# Mutating a minibinder against a carboxymuconolactone decarboxylase family protein

The target was a carboxymuconolactone decarboxylase family protein from Actinomycetes. Its site was largely helical, combining a charged, polar stretch with a group of aromatic side chains.

Target sequence: MQPRMTKPYSHVPDSYRALSELERSTRDDTALTHRVQELVRLRASQINGCGFCVDMHSHDALAAGESTERLLAVAAWREAPYFTREERAALALTESMTRLADRPDPVPDQVWDDAAAVFDERALALLVTTIATINAWNRINVATRQLAGSHRRGAATAV

Starting binder, 82 residues: HNLTRKEANERLDALTAIRAPGYAIFDTLAERLSRVKRQLAAGIDPERKRREIAELRRQAREVREFLAPLDDLYFAIMFANQ

Predicted starting complex, target first:
């Protein structure tokens, strides 16, 4: 299996840098934890079918101490007892924002109100931006068919 | 210049081993900051809580400044390896 485009960064480096800086701005802010952001990134990536992104964010979360049980349950988080009220609100917003075209009311008032009940306005703005940013990466990587695990394949042989 | 894919992946793994604990520390600071902000809003010891918030923000900036060049290198290698 090979990607549709190798080294897409090399063709549009300024665009990749700009998107990377946007992502960094969300990671540098204490209004959200990295743990919440990784759940958001993983869930959006699952919905968009971005294998590169699912692989990267699940392994990054494990390396940061995230539990296997929580990561395995993210795709079905509504049916799992492992997520806080904050995390559940973030996951619900992620799903609505990732599936915008799937319904006439793409972000229902209840989804927004649940998030607004647990995140202050600054954190909520950061959450919206985090979700939008991972969706942009998902689209780039899915379109160019970037391979899952390509950033880790050497690690499997380094034991 | 150009790393082999194996060399690039080994460097990404080494960077992850440093970056991941850094993000865990950042999250600890963010959670403490959130708690102290709630205590300040509740009127608990406001002068002490304001000083505590300032110190937690300073520590979070230090962690971010440590992580930023590691993030930059990580993403540069990752993109070049695609």
């Amino acid at each position: 299996m090979q990607p549709r485009m190798t080294k897409p960064y090399s063709h549009v480096p300024d665009s990749y840098r700009a998107l990377s800086e946007l992502e960094r701005s969300t990671r540098d802010d204490t209004a959200l934890t990295h743990r919440v952001q990784e759940l958001v990134r993983l869930r959006a990536s699952q919905i968009n079918g971005c294998g590169f992104c699912v692989d990267m964010h699940s392994h990054d979360a494990l390396a940061a101490g995230e539990s296997t049980e929580r990561l395995l349950a993210v795709a079905a988080w509504r049916e799992a007892p492992y997520f806080t009220r904050e995390e559940r609100a973030a996951l619900a917003l992620t799903e609505s924002m990732t599936r915008l075209a799937d319904r006439p009311d793409p972000v229902p008032d209840q989804v927004w109100d649940d998030a607004a009940a647990v995140f202050d306005e600054r954190a909520l703005a950061l959450l919206v931006t985090t979700i939008a940013t991972i969706n942009a990466w998902n689209r780039i990587n899915v379109a160019t068919r970037q391979l899952a695990g390509s950033h880790r394949r050497g690690a499997a042989t380094a034991v | 210049h150009n790393l082999t894919r194996k060399e690039a992946n080994e460097r990404l793994d080494a960077l992850t081993a440093i970056r991941a604990p850094g993000y865990a520390i950042f999250d600890t600071l963010a959670e403490r900051l959130s708690r102290v902000k709630r205590q300040l809003a509740a009127g608990i010891d406001p002068e002490r809580k304001r000083r505590e918030i300032a110190e937690l923000r300073r520590q979070a900036r230090e962690v971010r400044e440590f992580l930023a060049p590691l993030d930059d290198l990580y993403f540069a290698i990752m993109f070049a390896n695609q």

All structures and binding outcomes here were computed, with no measured affinities behind them. Each candidate was built from and compared with the reference, the best design up to that point. Residues belong to the binder unless identified as the target's.

## Candidate 1

The predicted effect of Asp71→Ser + Asp72→Asn on binding was unfavorable. These second-helix aspartates had formed salt bridges with target Arg27 and Arg24, respectively, and the variant could not be placed reliably. Losing negative charge opposite two arginines was a plausible cause. The starting design remained the reference.

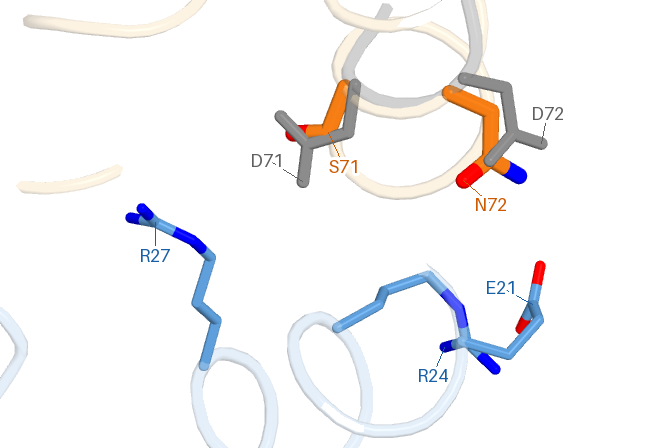
Asp71→Ser + Asp72→Asn near target Arg24 and Arg27, with old side chains gray, new ones orange and target residues blue. Throughout, dashed lines are the polar contacts of just the one model drawn; the text goes by what most predictions agree on, which may be fewer bonds.

## Candidate 2

As a variant of the reference, Arg5→Pro + Leu12→Ile + Gln82→Ile was a stronger predicted binder. In the first helix, Pro5 rested against target Arg153, and position 12 shifted from target His151 to Arg152. Terminal Ile82 kept a backbone hydrogen bond to target Lys7 while trading target Gln146 for Phe52, Ser150 and His151. Asn81 gained hydrogen bonds to target His151 and Ala155. Closer engagement of the target's C-terminal region may have helped, and all three mutations were kept.

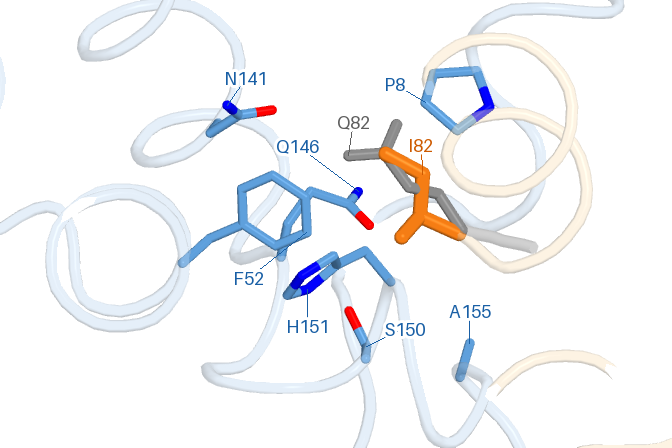
Gln82→Ile with target Phe52, Gln146, Ser150 and His151.

## Candidate 3

With Pro5→Arg + Phe79→Met + Ile82→Gln, the binder was predicted to grip worse. Phe79 had lain against target Tyr9, Tyr16 and Trp137, whereas methionine reached only the tyrosines. New hydrogen bonds from Arg5 to the target's Ser150 backbone and from Gln82 to target Asn141 apparently did not compensate. The reference stood.

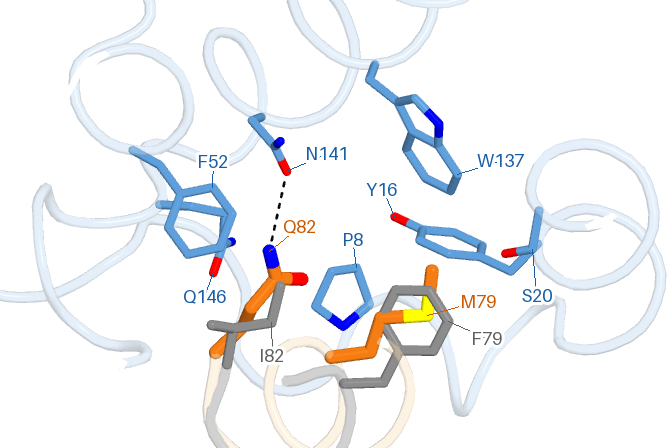
Phe79→Met + Ile82→Gln with target Tyr16, Trp137 and Asn141.

## Candidate 4

My read on Phe26→Leu + Glu31→Ala + Ile82→Val was a large loss in predicted affinity. Phe26 had covered target Asp29 and Thr30, Glu31 had grazed target Thr33, and Ile82 had met target Phe52, Ser150 and His151. Shrinking all three may have removed too much surface, but no dependable pose emerged to confirm it. None was kept.

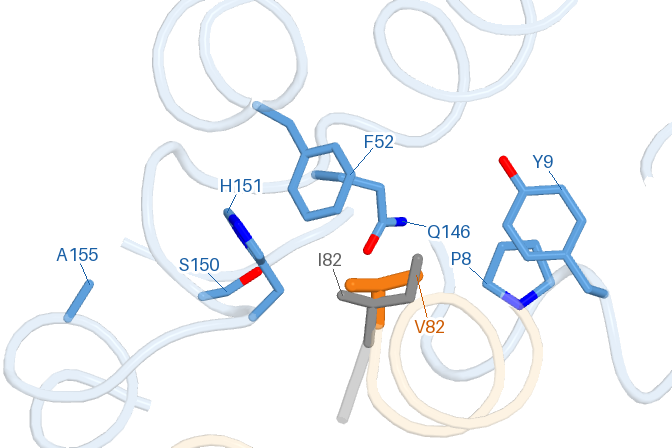
Ile82→Val with target Phe52, Ser150 and His151.

## Candidate 5

After Tyr23→Asp + Asp27→Asn + Ala30→Leu, computed affinity worsened sharply. Tyr23 had hydrogen-bonded to target Arg27, Asp27 to the backbone of target His34 and Arg35, and Ala30 had sat against target Thr30. The discarded variant had no reliable pose, perhaps because this first-helix patch needed its ring, its carboxylate or its small side chain.

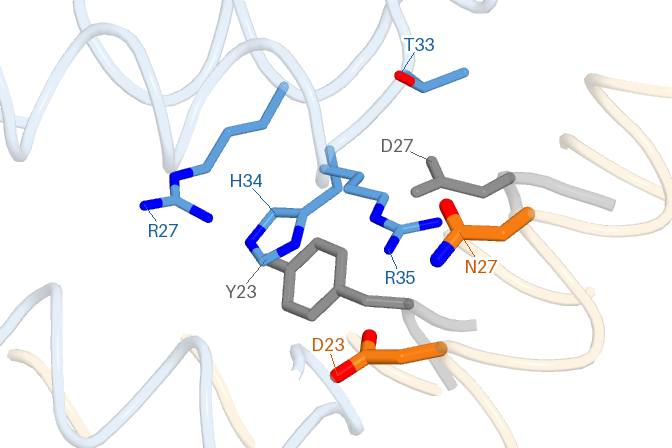
Tyr23→Asp + Asp27→Asn overlaid on the reference pose, with target Arg27, His34 and Arg35.

## Candidate 6

The modelled effect of Met78→Lys + Phe79→Trp + Asn81→Leu was strongly unfavorable. Lys78 retained target Met56 but lost Phe52 and His151. Trp79 exchanged the target's two tyrosines for its Phe52, and Leu81 lost the asparagine's hydrogen bonds. Added charge and bulk may have suited this aromatic region poorly. The reference was unchanged.

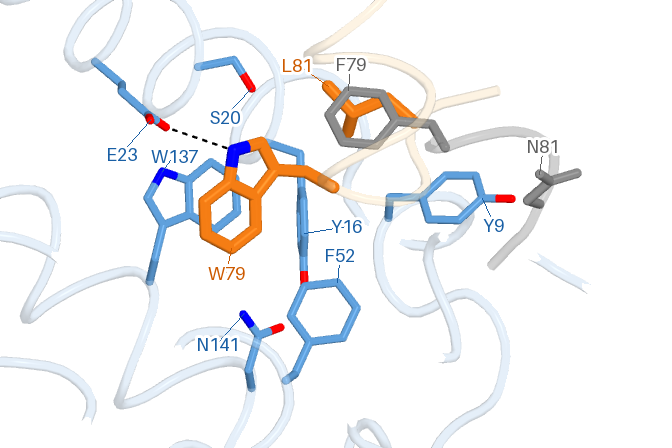
Phe79→Trp + Asn81→Leu with target Tyr9, Phe52 and Trp137, the reference binder overlaid on the new pose.

## Candidate 7

Leu33→Phe + Asp72→Arg + Phe79→Asp made a far weaker predicted binder. No trustworthy complex emerged. In the old pose, Arg72 would have faced target Arg24 and Asp79 would have put a charge among aromatic rings, both likely penalties. Leu33 had only brushed target Thr30. The set was dropped.

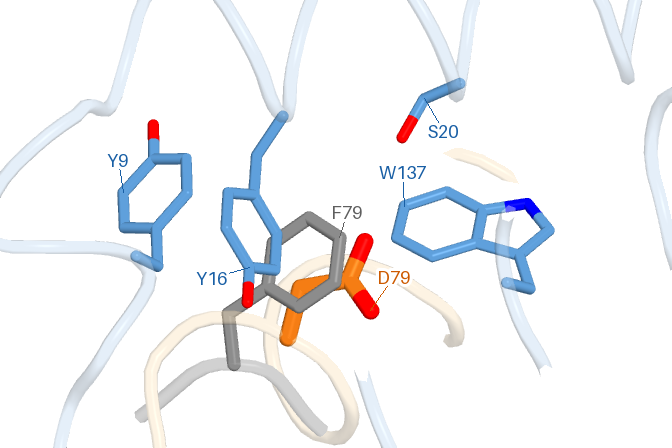
Phe79→Asp overlaid on the reference pose, with target Tyr9, Tyr16 and Trp137.

## Candidate 8

With Phe26→Tyr + Ala30→Gly + Tyr74→Lys, the modelled grip was much worse. Positions 26 and 30 both lost target Thr30. Lys74 formed a salt bridge with target Asp60, but gave up the tyrosine's packing against target Met56 and hydrogen bond to target His151. The lost contacts probably outweighed the charge pair, and the reference stayed.

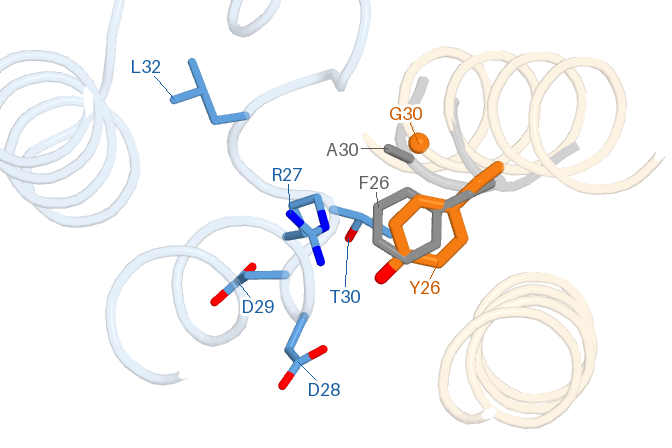
Phe26→Tyr + Ala30→Gly with target Asp29 and Thr30.

## Candidate 9

I read Asp72→Pro + Phe75→Trp as a large loss in expected affinity. The salt bridge to target Arg24 disappeared, and the ring at 75 moved from target Glu23 to Met56. Proline, lacking a backbone NH, may also have strained the second helix. Neither mutation was retained.

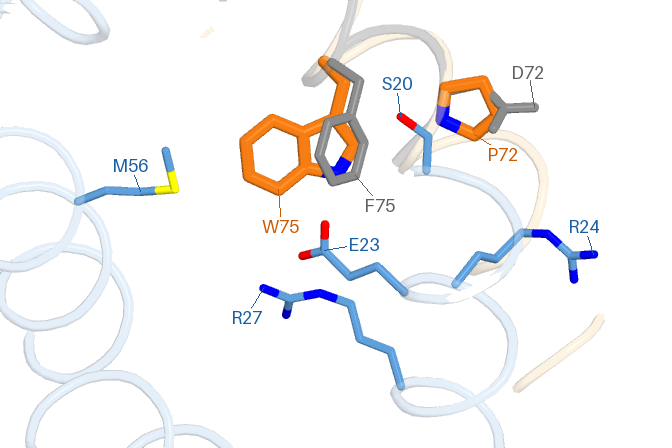
Asp72→Pro + Phe75→Trp with target Glu23, Arg24 and Met56.

## Candidate 10

After Met78→His + Ile82→Gln, predicted affinity improved. His78 preserved contact with target Phe52, Met56 and His151. Gln82 kept target Lys7 and Phe52, regained target Gln146 and hydrogen-bonded to target Asn141, which isoleucine's side chain could not do. That bond had also appeared in the weaker candidate 3, and neither mutation could be credited alone. Both entered the reference.

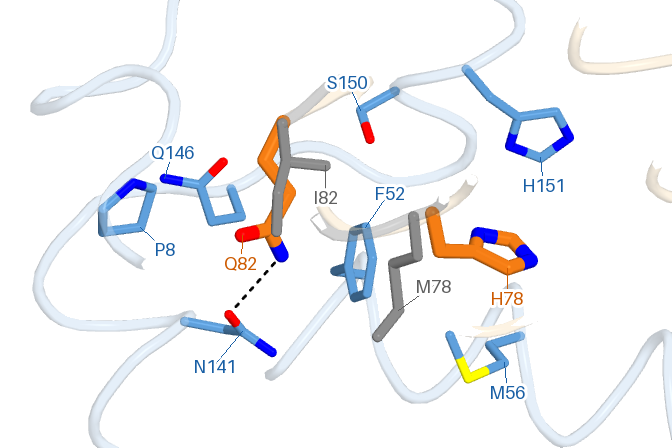
Met78→His + Ile82→Gln with target Phe52, Met56, Asn141 and His151.

## Candidate 11

The computed effect of Asn9→Ser + Ala24→Leu was favorable. Ser9 touched target His151 and Arg152 more lightly than asparagine had, while Leu24 just reached target Ala64, where alanine had made no stable contact. Such faint contacts did not clearly explain the gain. Both were carried forward.

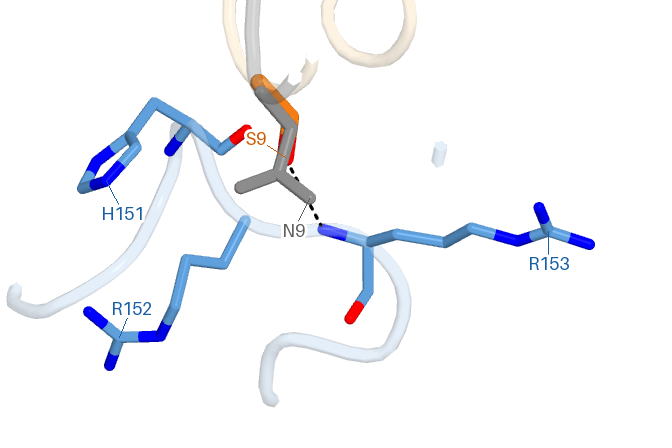
Asn9→Ser with target His151, Arg152 and Arg153.

## Candidate 12

The variant Ile25→Glu + Arg57→Tyr + Asn81→His was a stronger predicted binder. His81 stayed against target His151 and added a backbone hydrogen bond to target Ser150, a possible source of the gain. Tyr57 newly skimmed target Thr30, while position 25 had no lasting contact before or after. This became the reference.

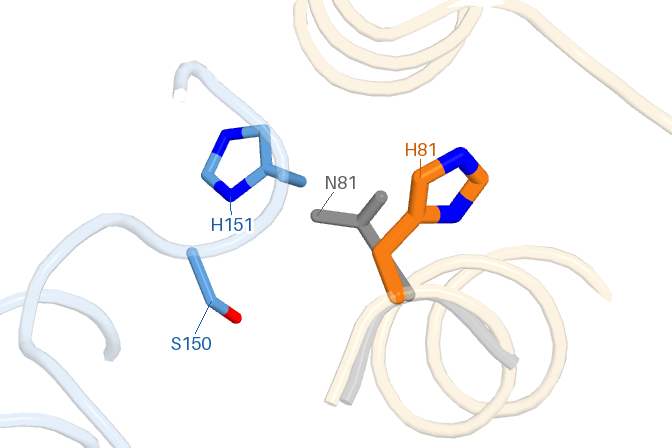
Asn81→His with target Ser150 and His151.

## Candidate 13

With Tyr23→Gln + Glu31→Arg + Phe79→Trp, the binder was expected to grip far worse, and its placement was uncertain. Tyr23 had engaged target Arg27 and His34, and Glu31 had leaned on target Thr33. Losing the tyrosine ring or crowding the target's aromatic cluster with Trp79 could have been responsible. The reference held.

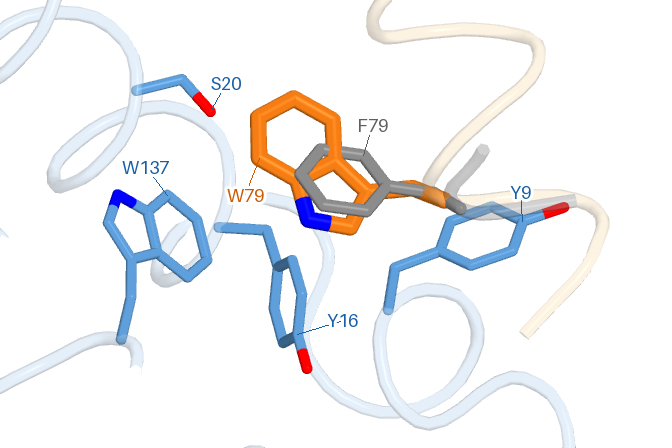
Phe79→Trp overlaid on the reference pose, with target Tyr9, Tyr16 and Trp137.

## Candidate 14

My read on Tyr74→His + His81→Tyr + Gln82→Lys was a steep fall in predicted affinity. The pose shifted: His74 lost target Met56 and scarcely reached Asp60, Tyr81 lay against target Tyr9 instead of His151, and Lys82 kept none of glutamine's contacts. The binder's C-terminal end seemed to have lost its anchorage, and the candidate was set aside.

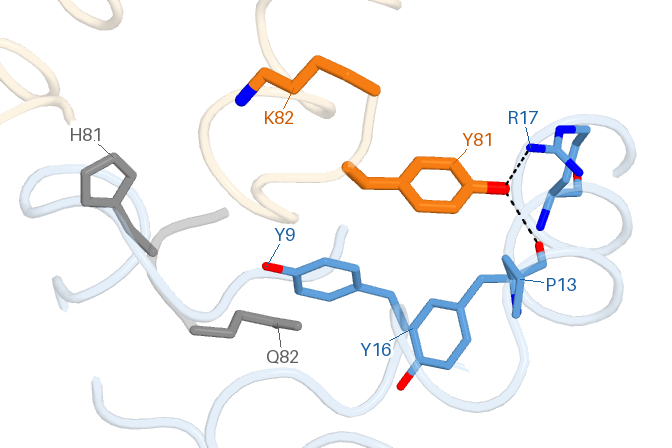
His81→Tyr + Gln82→Lys with target Tyr9, Pro13 and Tyr16, the reference binder overlaid on the new pose.

## Candidate 15

After Tyr23→His + Asp72→Asn, modelled affinity worsened greatly, with no convincing pose. Histidine may have been too short to reproduce the tyrosine's hydrogen bond to target Arg27. Asp72 had by now only grazed target Arg24, although its charge could still have mattered. Neither was adopted.

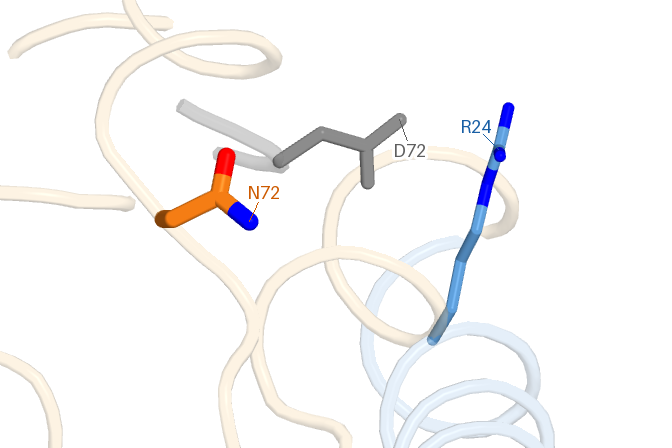
Asp72→Asn overlaid on the reference pose, with target Arg24.

## Candidate 16

The predicted effect of Leu24→Gly + Asp71→Leu + Ala80→Leu was highly unfavorable. Leu24 had rested on target Ala64, Asp71 had lightly touched target Arg27, and Ala80 had brushed target Lys7 and Tyr9. Without a reliable pose, a loosened helix, lost charge and crowding all remained possible causes. The reference was retained.

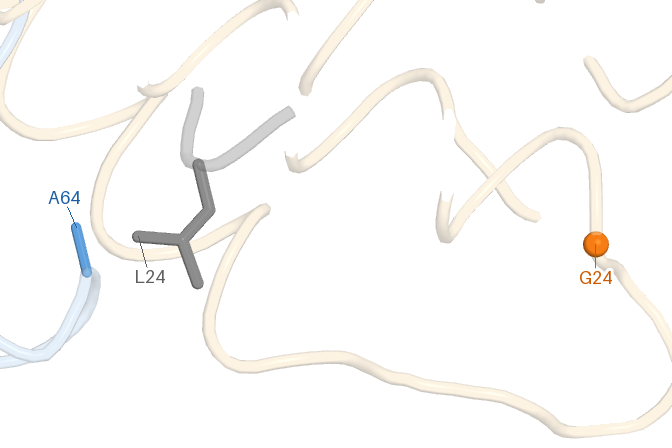
Leu24→Gly overlaid on the reference pose, with target Ala64.

## Candidate 17

Ser9→Asn + Ile12→Leu + Tyr57→Arg gave a weaker predicted binder. Asn9 and Leu12 both met target His151, but Arg57 lost the slight contact with target Thr30. Elsewhere, Phe26 lost target Asp28, Leu33 lost target Thr30, and His81 lost its bond to target Ser150, suggesting an indirect effect. These reversions were dropped.

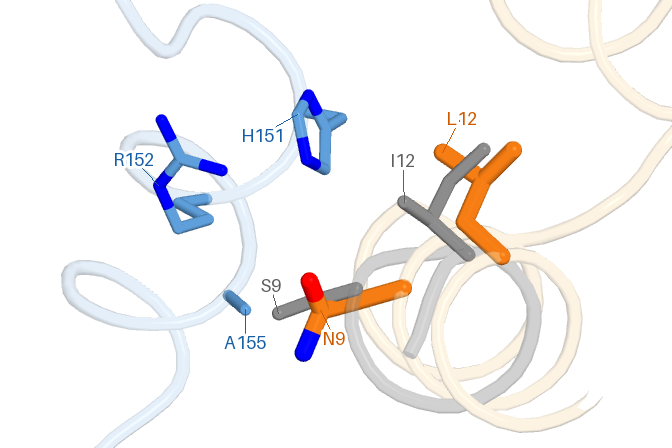
Ser9→Asn + Ile12→Leu with target His151 and Arg152.

## Candidate 18

With Tyr23→Gln + Phe79→Met, the computed grip was far worse, and no credible pose emerged. Removing one ring beside target Arg27 and His34 and another beside target Tyr9, Tyr16 and Trp137 probably weakened two patches at once. The reference did not change.

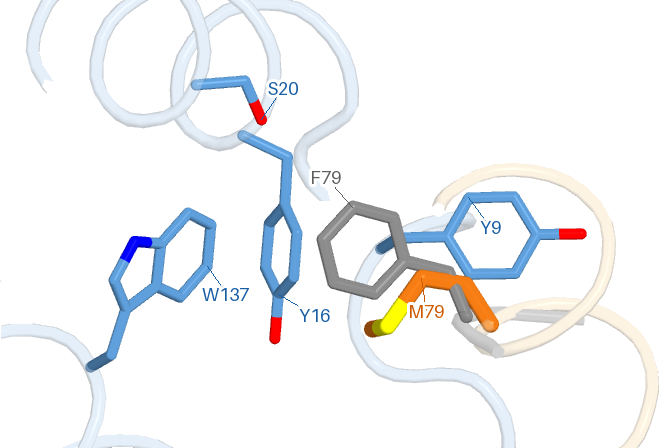
Phe79→Met overlaid on the reference pose, with target Tyr9, Tyr16 and Trp137.

## The final design and what the target wants

Candidate 12 was the best design overall, predicted to bind far better than the start. It carried Arg5→Pro + Asn9→Ser + Leu12→Ile + Ala24→Leu + Ile25→Glu + Arg57→Tyr + Met78→His + Asn81→His.

Final sequence: HNLTPKEASERIDALTAIRAPGYLEFDTLAERLSRVKRQLAAGIDPERKRREIAELYRQAREVREFLAPLDDLYFAIHFAHQ

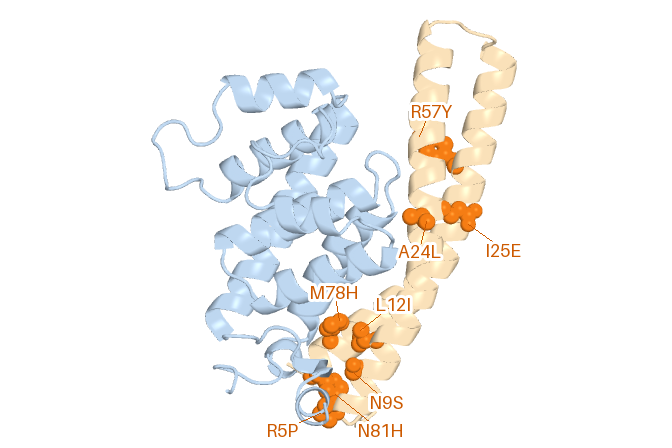
The final complex, with the target pale blue, the binder pale orange and side chains that differ from the start as orange spheres.

Because mutations always came in groups, preferences at single positions remained inferences. On the first helix, the predictions favored Tyr23 against target Arg27 and His34, Asp27 bonding to the target's backbone, and Phe26 with a small Ala30 over target Thr30. On the second, they favored acids at 71 and 72 near the target's arginines, Tyr74 spanning target Met56 and Asp60, Phe75 beside target Arg27 and Met56, and Phe79 among target Tyr9, Tyr16 and Trp137. Histidines at 78 and 81 suited target His151, and a neutral Gln82 could hydrogen-bond to target Asn141.

The predictions disfavored every combination that replaced Tyr23 or Phe79, even with another aromatic, or removed the acid at 71 or 72. They also argued against lysine at 74, 78 or 82, glycine at 24 or 30, and proline at 72.